Editing a nanobody against the Doc toxin

The target is Doc toxin (death on curing protein) from Gammaproteobacteria: MKVVLLPFAKEDLLEIKYYLSKESPQATKIVGQKIKKSLSLLSENPYIGTIKEDGDILEWHIPGIPYTLPYRIINNQIQVLRVFHEAQNKPSKWELNQN

The starting nanobody, numbered sequentially like the target, is: QVQLVESGGGLVQPGGSLRLSCAASGFTFSNYNMNWYRQVPGQGLEWVTSILKSGETYYADSVKGRFTVSRDNPKSTVSLQMNSLKPEDTGVYYCMAVRVPPNLTPHWGQGTQVTVSS

Folding the sequences together gives this model.
Amino acid sequence: MKVVLLPFAKEDLLEIKYYLSKESPQATKIVGQKIKKSLSLLSENPYIGTIKEDGDILEWHIPGIPYTLPYRIINNQIQVLRVFHEAQNKPSKWELNQN
Amino acid sequence: QVQLVESGGGLVQPGGSLRLSCAASGFTFSNYNMNWYRQVPGQGLEWVTSILKSGETYYADSVKGRFTVSRDNPKSTVSLQMNSLKPEDTGVYYCMAVRVPPNLTPHWGQGTQVTVSS
């Protein structure tokens, strides 16, 4: 199933890469590899995330790093809404409209 | 007539072990990825582990090293060995099947209760 990063998720990835590249090239590589593996895993097994009470949003907690991928399955696609750092305050709901 | 039936739940003391089983019927089991979920009050269904049709396994960080998922395609079963159980592992455990290539209609079992309490 095709994985689509919505605009906020793309911006999150750029910010993560910028932040980590300043701290450690090794951390940047490790985090990048784990995010890529998670996106590939979601493509192969879309229902691997925790299903939220609304039933429309799933959350994949990326193993080994403090990041969560909120996503939904719509139009035969996996839409990744954010790449969220788990130390931040989670919003009450994820923004679906990202124009 | 797709059917998934979980069994093996029960009451166990902290540090104990349980083995859950999920018997599948009504579909070609070898074409499916198999998943275990557990009911988390107020937070929806928490993903626990997956075993893909390839045999590759994935675990939530909260259970990694303690739980082991396996499948037996000839018997159309998936099993979950749960060791070193903790009170936070208490819940209703559901087996779930998704066809490969994925469709949007997962099949769910009825659930089996696991209670970890002294």

All structures and binding effects here are computed, and none is measured.

The first trial pairs Pro102→Ile and Pro106→Leu in the binder's CDR3 loop. Pro102 rests on target Met1 and Pro46, and Pro106 on target Tyr47. What does replacing both prolines do?

Prediction: The modelled interaction gets stronger, and this becomes the parent sequence. The new side chains meet the same target residues, so the contacts explain little. Branched hydrophobic groups may cover the patch better, but neither edit can be credited alone.

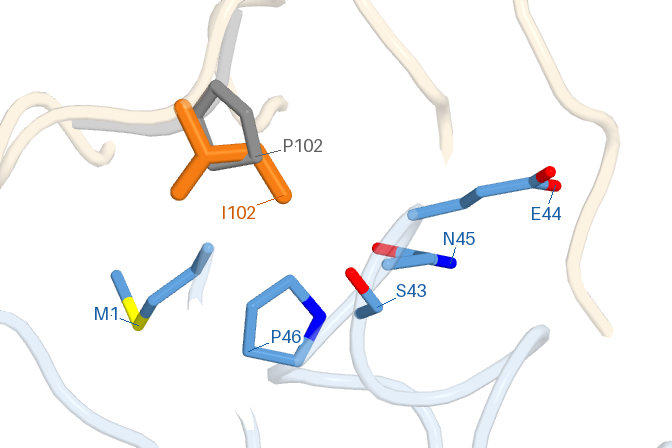
Pro102→Ile near target Met1 and Pro46, with the old side chain gray, the new one orange and target residues blue. Dashes in these pictures mark polar contacts in a single prediction; the text goes by what most predictions agree on, which may be fewer bonds.

In CDR2, the binder's Leu52 lies against target Asn45. How does Leu52→Phe fare?

Prediction: It is a far better predicted binder and takes over as the parent sequence. Phe52 keeps Asn45 and also reaches target Leu41, Glu44 and Ile48. The broad ring probably covers hydrophobic surface that leucine leaves open.

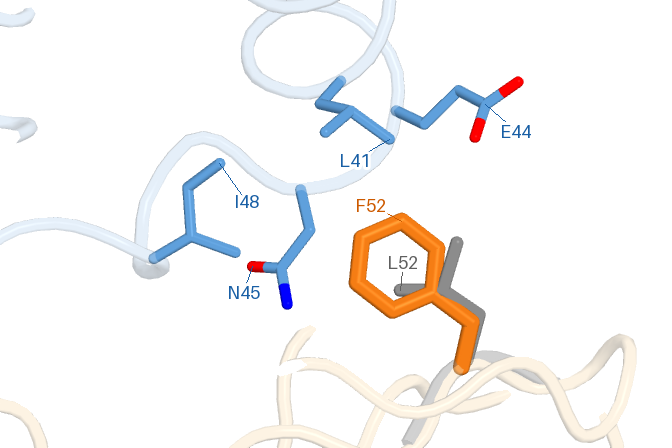
Leu52→Phe with target Leu41, Glu44, Asn45 and Ile48.

In this parent sequence, neither the binder's Thr57 in CDR2 nor its Ile102 touches the target consistently. What comes of Thr57→Ile with Ile102→Pro?

Prediction: The calculation favors the pair, and both edits carry forward. Neither new residue makes a lasting contact, but binder Trp47 gains a hydrogen bond to the backbone of target Ile48, and binder Glu56 forms a salt bridge with target Lys37. The benefit may be indirect, through how the loops sit.

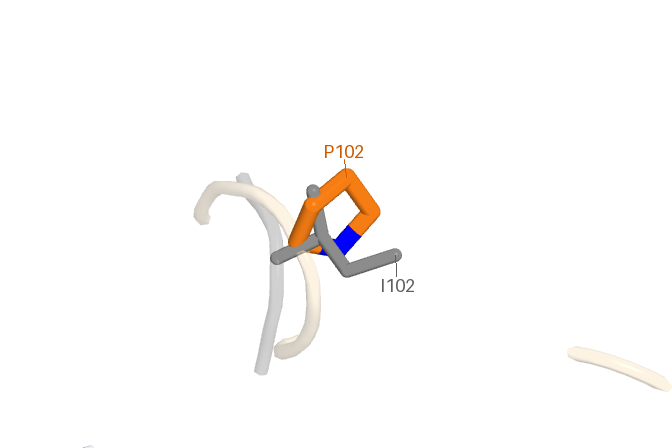
Ile102→Pro, with no target residue close enough to draw.

The binder's Val98, in CDR3, sits against target Tyr47. What is the effect of Val98→Leu?

Prediction: The variant ranks far lower and is dropped. Leu98 touches target Asn45 and Pro46 as well as Tyr47, while binder Asn33 loses its packing against Asn45. The longer side chain seems to crowd its neighbor.

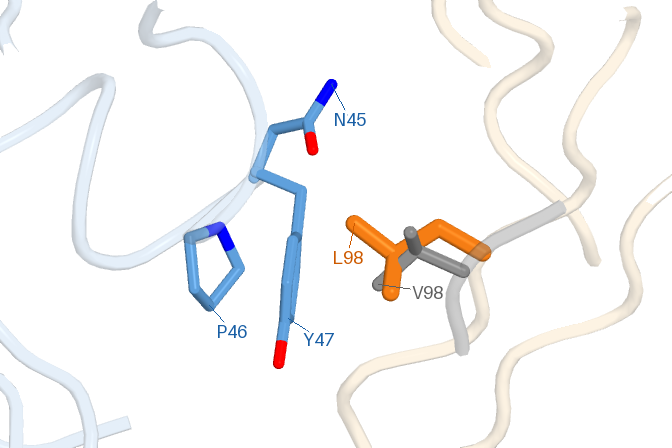
Val98→Leu beside target Asn45, Pro46 and Tyr47.

In CDR2, the binder's Phe52 covers target Leu41, Glu44, Asn45 and Ile48, and its Tyr58 shares Leu41 and Ile48. What happens with Phe52→Ser and Tyr58→Ile?

Prediction: The pair is heavily disfavored by the calculation, and the parent sequence stays. No reliable bound arrangement emerges. Removing both rings plausibly uncovers the hydrophobic patch, though their separate roles are unresolved.

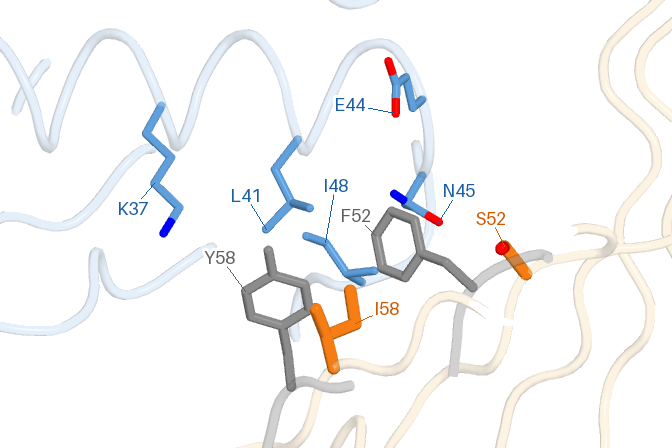
Phe52→Ser and Tyr58→Ile near target Leu41, Glu44, Asn45 and Ile48.

The binder's Pro101, in CDR3, has no persistent target contact. Does Pro101→Asn matter?

Prediction: The ranking is essentially unchanged, so proline stays. Asn101 finds no steady partner either, suggesting that this position contributes little to the interface.

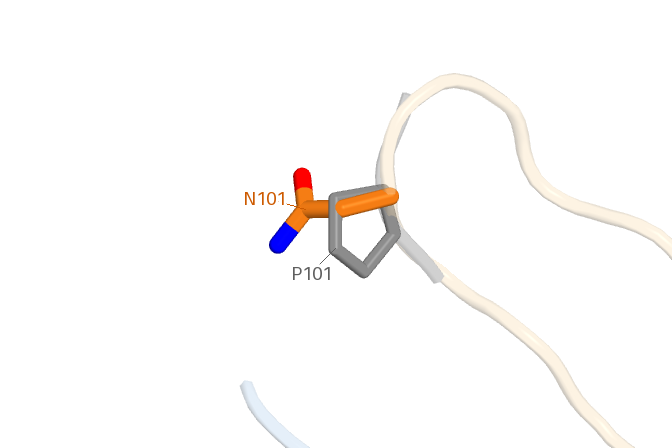
Pro101→Asn, with no target residue near enough to show.

The binder's Asn33, in CDR1, hydrogen bonds to the backbone of target Glu44 and leans on target Asn45, which binder Phe52 also covers. How do Asn33→Thr and Phe52→Leu do together?

Prediction: This is a poorer predicted binder, and it is set aside. Thr33 hydrogen bonds to Asn45, but binder Asn35 loses its own bond there, and Leu52 touches only Asn45. Given the earlier gain from phenylalanine, losing the ring is a likely cause, although threonine may contribute.

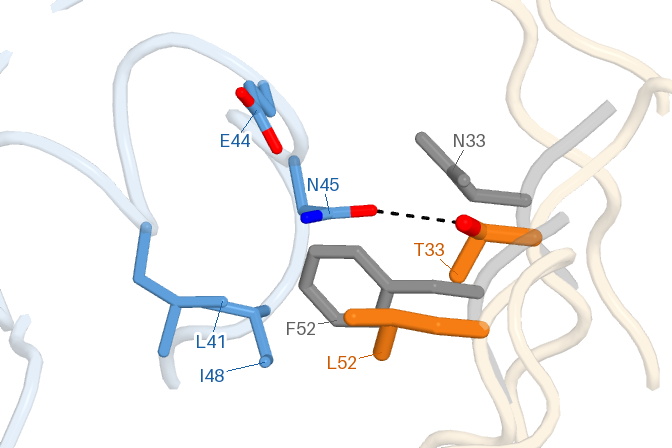
Asn33→Thr and Phe52→Leu with target Leu41, Glu44, Asn45 and Ile48.

With the binder's Asn33 again bonded to the backbone of target Glu44 and resting on Asn45, what does Asn33→Arg do?

Prediction: The modelled interaction gets much weaker, with no trustworthy pose, and the edit is discarded. Arginine could in principle pair with a glutamate, but it is probably too long for this enclosed spot.

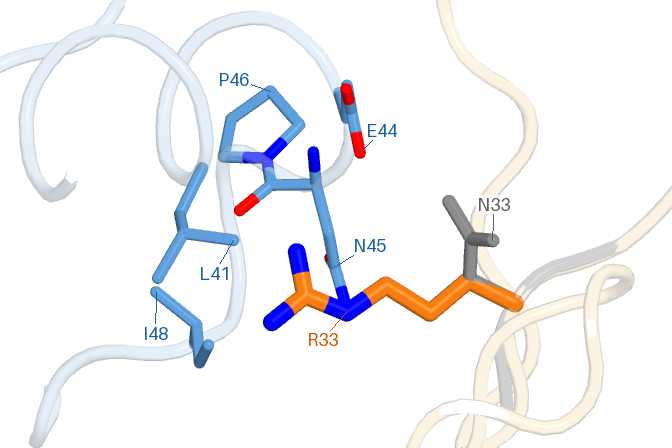
Asn33→Arg laid onto the parent sequence's pose, near target Glu44 and Asn45.

In CDR3, the binder's Leu104 contacts target Met1 and Tyr47, and its Leu106 also meets Tyr47. Where do Leu104→Gly and Leu106→Phe lead?

Prediction: The design ranks far below the parent sequence, which is retained. Its placement on the target is uncertain. Glycine removes a hydrophobic side chain and may loosen the loop, while phenylalanine may be too bulky. Either could be responsible.

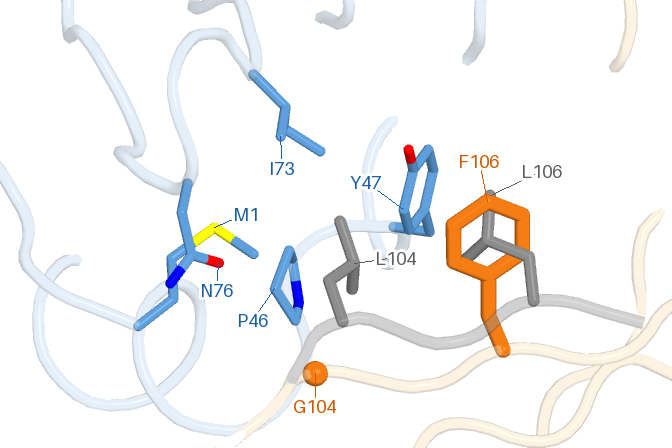
Leu104→Gly and Leu106→Phe near target Met1, Pro46 and Tyr47.

The binder's Phe52 and Tyr58 both lie over target Leu41 and Ile48, with Phe52 also against Glu44 and Asn45. What about Phe52→Leu with Tyr58→Asp?

Prediction: The calculation strongly disfavors this pair and finds no convincing complex, so neither edit is kept. Beyond the loss of both rings, aspartate would bring a charge to a hydrophobic surface, which is likely costly.

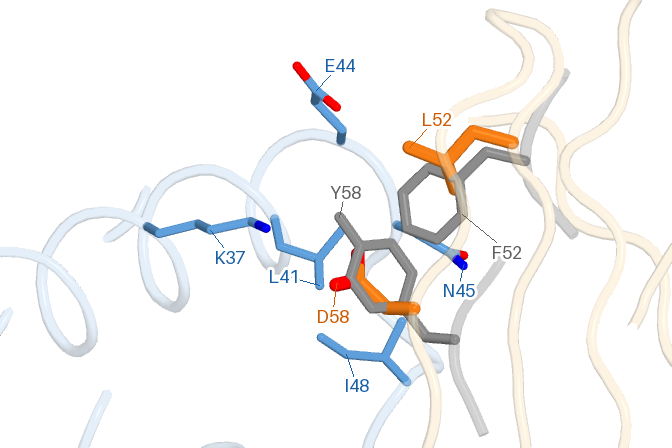
Phe52→Leu and Tyr58→Asp near target Lys37, Leu41 and Ile48.

The binder's Ser50, in CDR2, only grazes target Asn45, Tyr47 and Ile48, while its Val100, in CDR3, rests on target Met1 and Pro46. What follows from Ser50→Gly and Val100→Tyr?

Prediction: The variant ranks about level, and the parent sequence stands. Gly50 makes no steady contact. Tyr100 keeps valine's partners and adds a hydrogen bond to the Met1 backbone. Binder Asn33 shifts its bond from target Glu44 to Asn45, and binder Asn35 loses its bond to Asn45, so gains and losses may cancel.

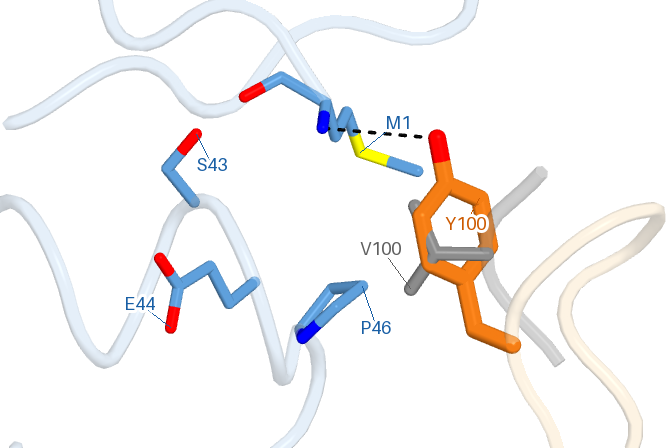
Val100→Tyr beside target Met1, Ser43, Glu44 and Pro46.

How does Asn33→Ser affect the binder's CDR1, where asparagine bonds to the backbone of target Glu44 and touches Asn45?

Prediction: The modelled interaction holds roughly steady, and the edit is not adopted. Ser33 still touches Asn45 but lacks the backbone bond, while binder Asn35 and Tyr37 settle against target Tyr47. That bond appears dispensable when the replacement is small.

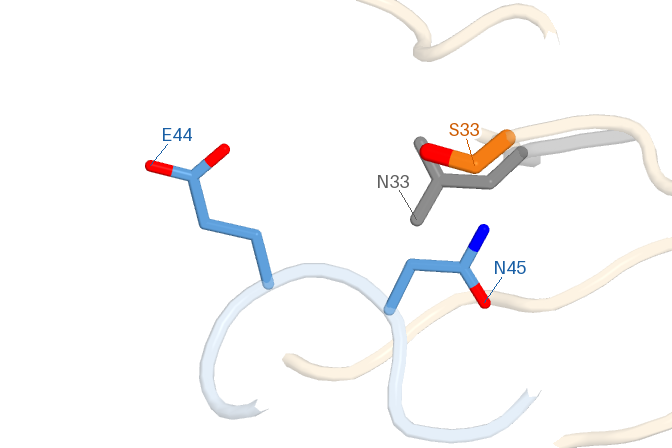
Asn33→Ser next to target Glu44 and Asn45.

What does Val98→Trp do where the binder's valine meets target Tyr47?

Prediction: The result is a much poorer predicted binder, so valine remains. Trp98 spreads over target Asn45, Pro46 and Tyr47, but binder Asn33 and Asn35 lose their hydrogen bonds to target Glu44 and Asn45. As with leucine, extra bulk apparently disrupts more than it adds.

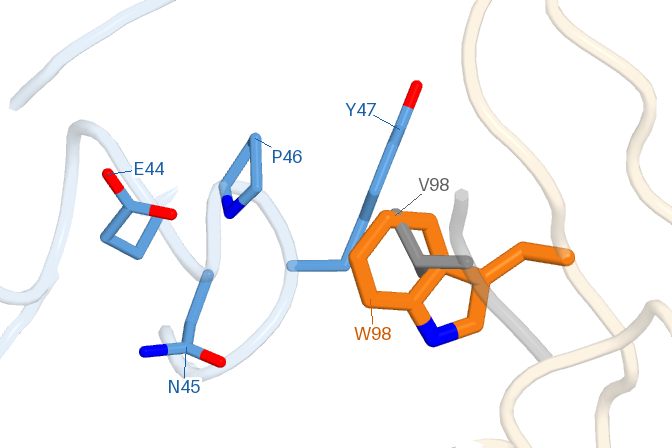
Val98→Trp with target Glu44, Asn45, Pro46 and Tyr47.

The binder's Ser50 sits at the edge of contact with target Asn45, Tyr47 and Ile48. How does Ser50→Arg compare?

Prediction: It ranks far lower, yields no dependable pose and is left behind. Serine's light contact probably conceals a tight space, unsuited to a long, charged side chain.

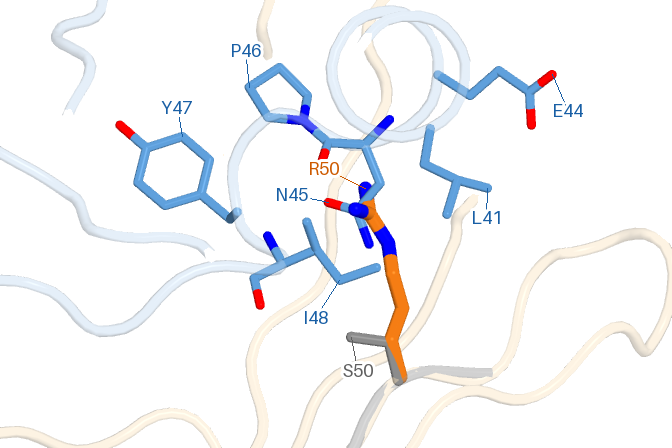
Ser50→Arg superimposed on the parent sequence's pose, near target Asn45, Tyr47 and Ile48.

The binder's Val100 lies on target Met1 and Pro46, and its Leu106 on target Tyr47. What do Val100→Thr and Leu106→Ala change?

Prediction: The calculation has no clear preference, and the parent sequence is kept. Thr100, shaped much like valine, holds the same contacts. Ala106 only brushes Tyr47, but binder Asn35 and Tyr37 now pack against that ring, perhaps compensating.

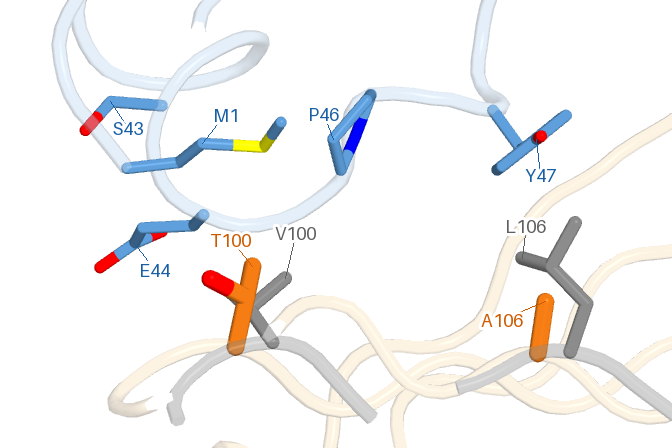
Val100→Thr and Leu106→Ala near target Met1, Pro46 and Tyr47.

With the binder's Ser50 skimming target Asn45, Tyr47 and Ile48, and its Leu106 against Tyr47, how do Ser50→Phe and Leu106→Gly fare?

Prediction: The modelled interaction weakens sharply, no credible pose is found, and the pair is rejected. Crowding at position 50 would fit the arginine result, although glycine at 106 may also unsettle CDR3.

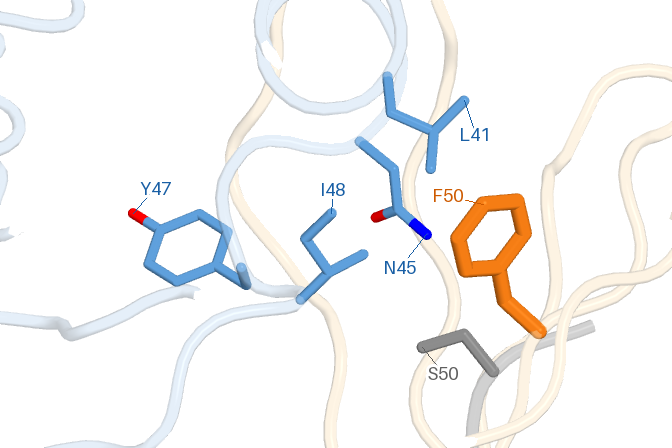
Ser50→Phe near target Leu41, Asn45, Tyr47 and Ile48.

The best design is the parent sequence from the third trial, carrying Leu52→Phe, Thr57→Ile and Pro106→Leu. It is a far better predicted binder than the start, with a confidently modelled interface: QVQLVESGGGLVQPGGSLRLSCAASGFTFSNYNMNWYRQVPGQGLEWVTSIFKSGEIYYADSVKGRFTVSRDNPKSTVSLQMNSLKPEDTGVYYCMAVRVPPNLTLHWGQGTQVTVSS

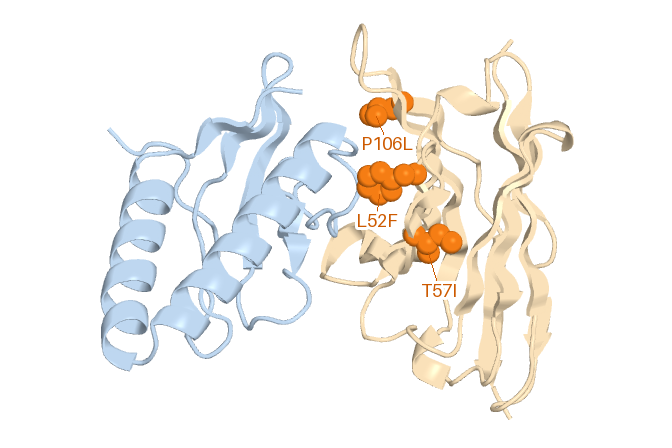
The final complex, with the target pale blue, the binder pale orange and side chains that differ from the start as orange spheres.

The predictions favor a binder that wraps the target's stretch from Leu41 to Ile51. Target Leu41 and Ile48 suit aromatic cover from binder Phe52, the clearest single gain, alongside Tyr58. Target Met1, Pro46 and Tyr47 are met by hydrophobic CDR3 side chains at 96, 98, 100, 104 and 106. In the binder's framework, Tyr37, Leu45 and Trp47 hydrogen bond to the target backbone and, with Trp108, pack around target Ile48 to Ile51, though none of these was edited.

Near target Asn45, the predictions favor compact residues: asparagine or serine at binder position 33, a small side chain at 50 and valine at 98, leaving room for binder Asn35 to make its hydrogen bond. Binder positions 100 and 101 appear more forgiving. The changes to avoid are added bulk at 33, 50 or 98, removal of the rings at 52 and 58, and the tested pairs that put glycine at 104 or 106.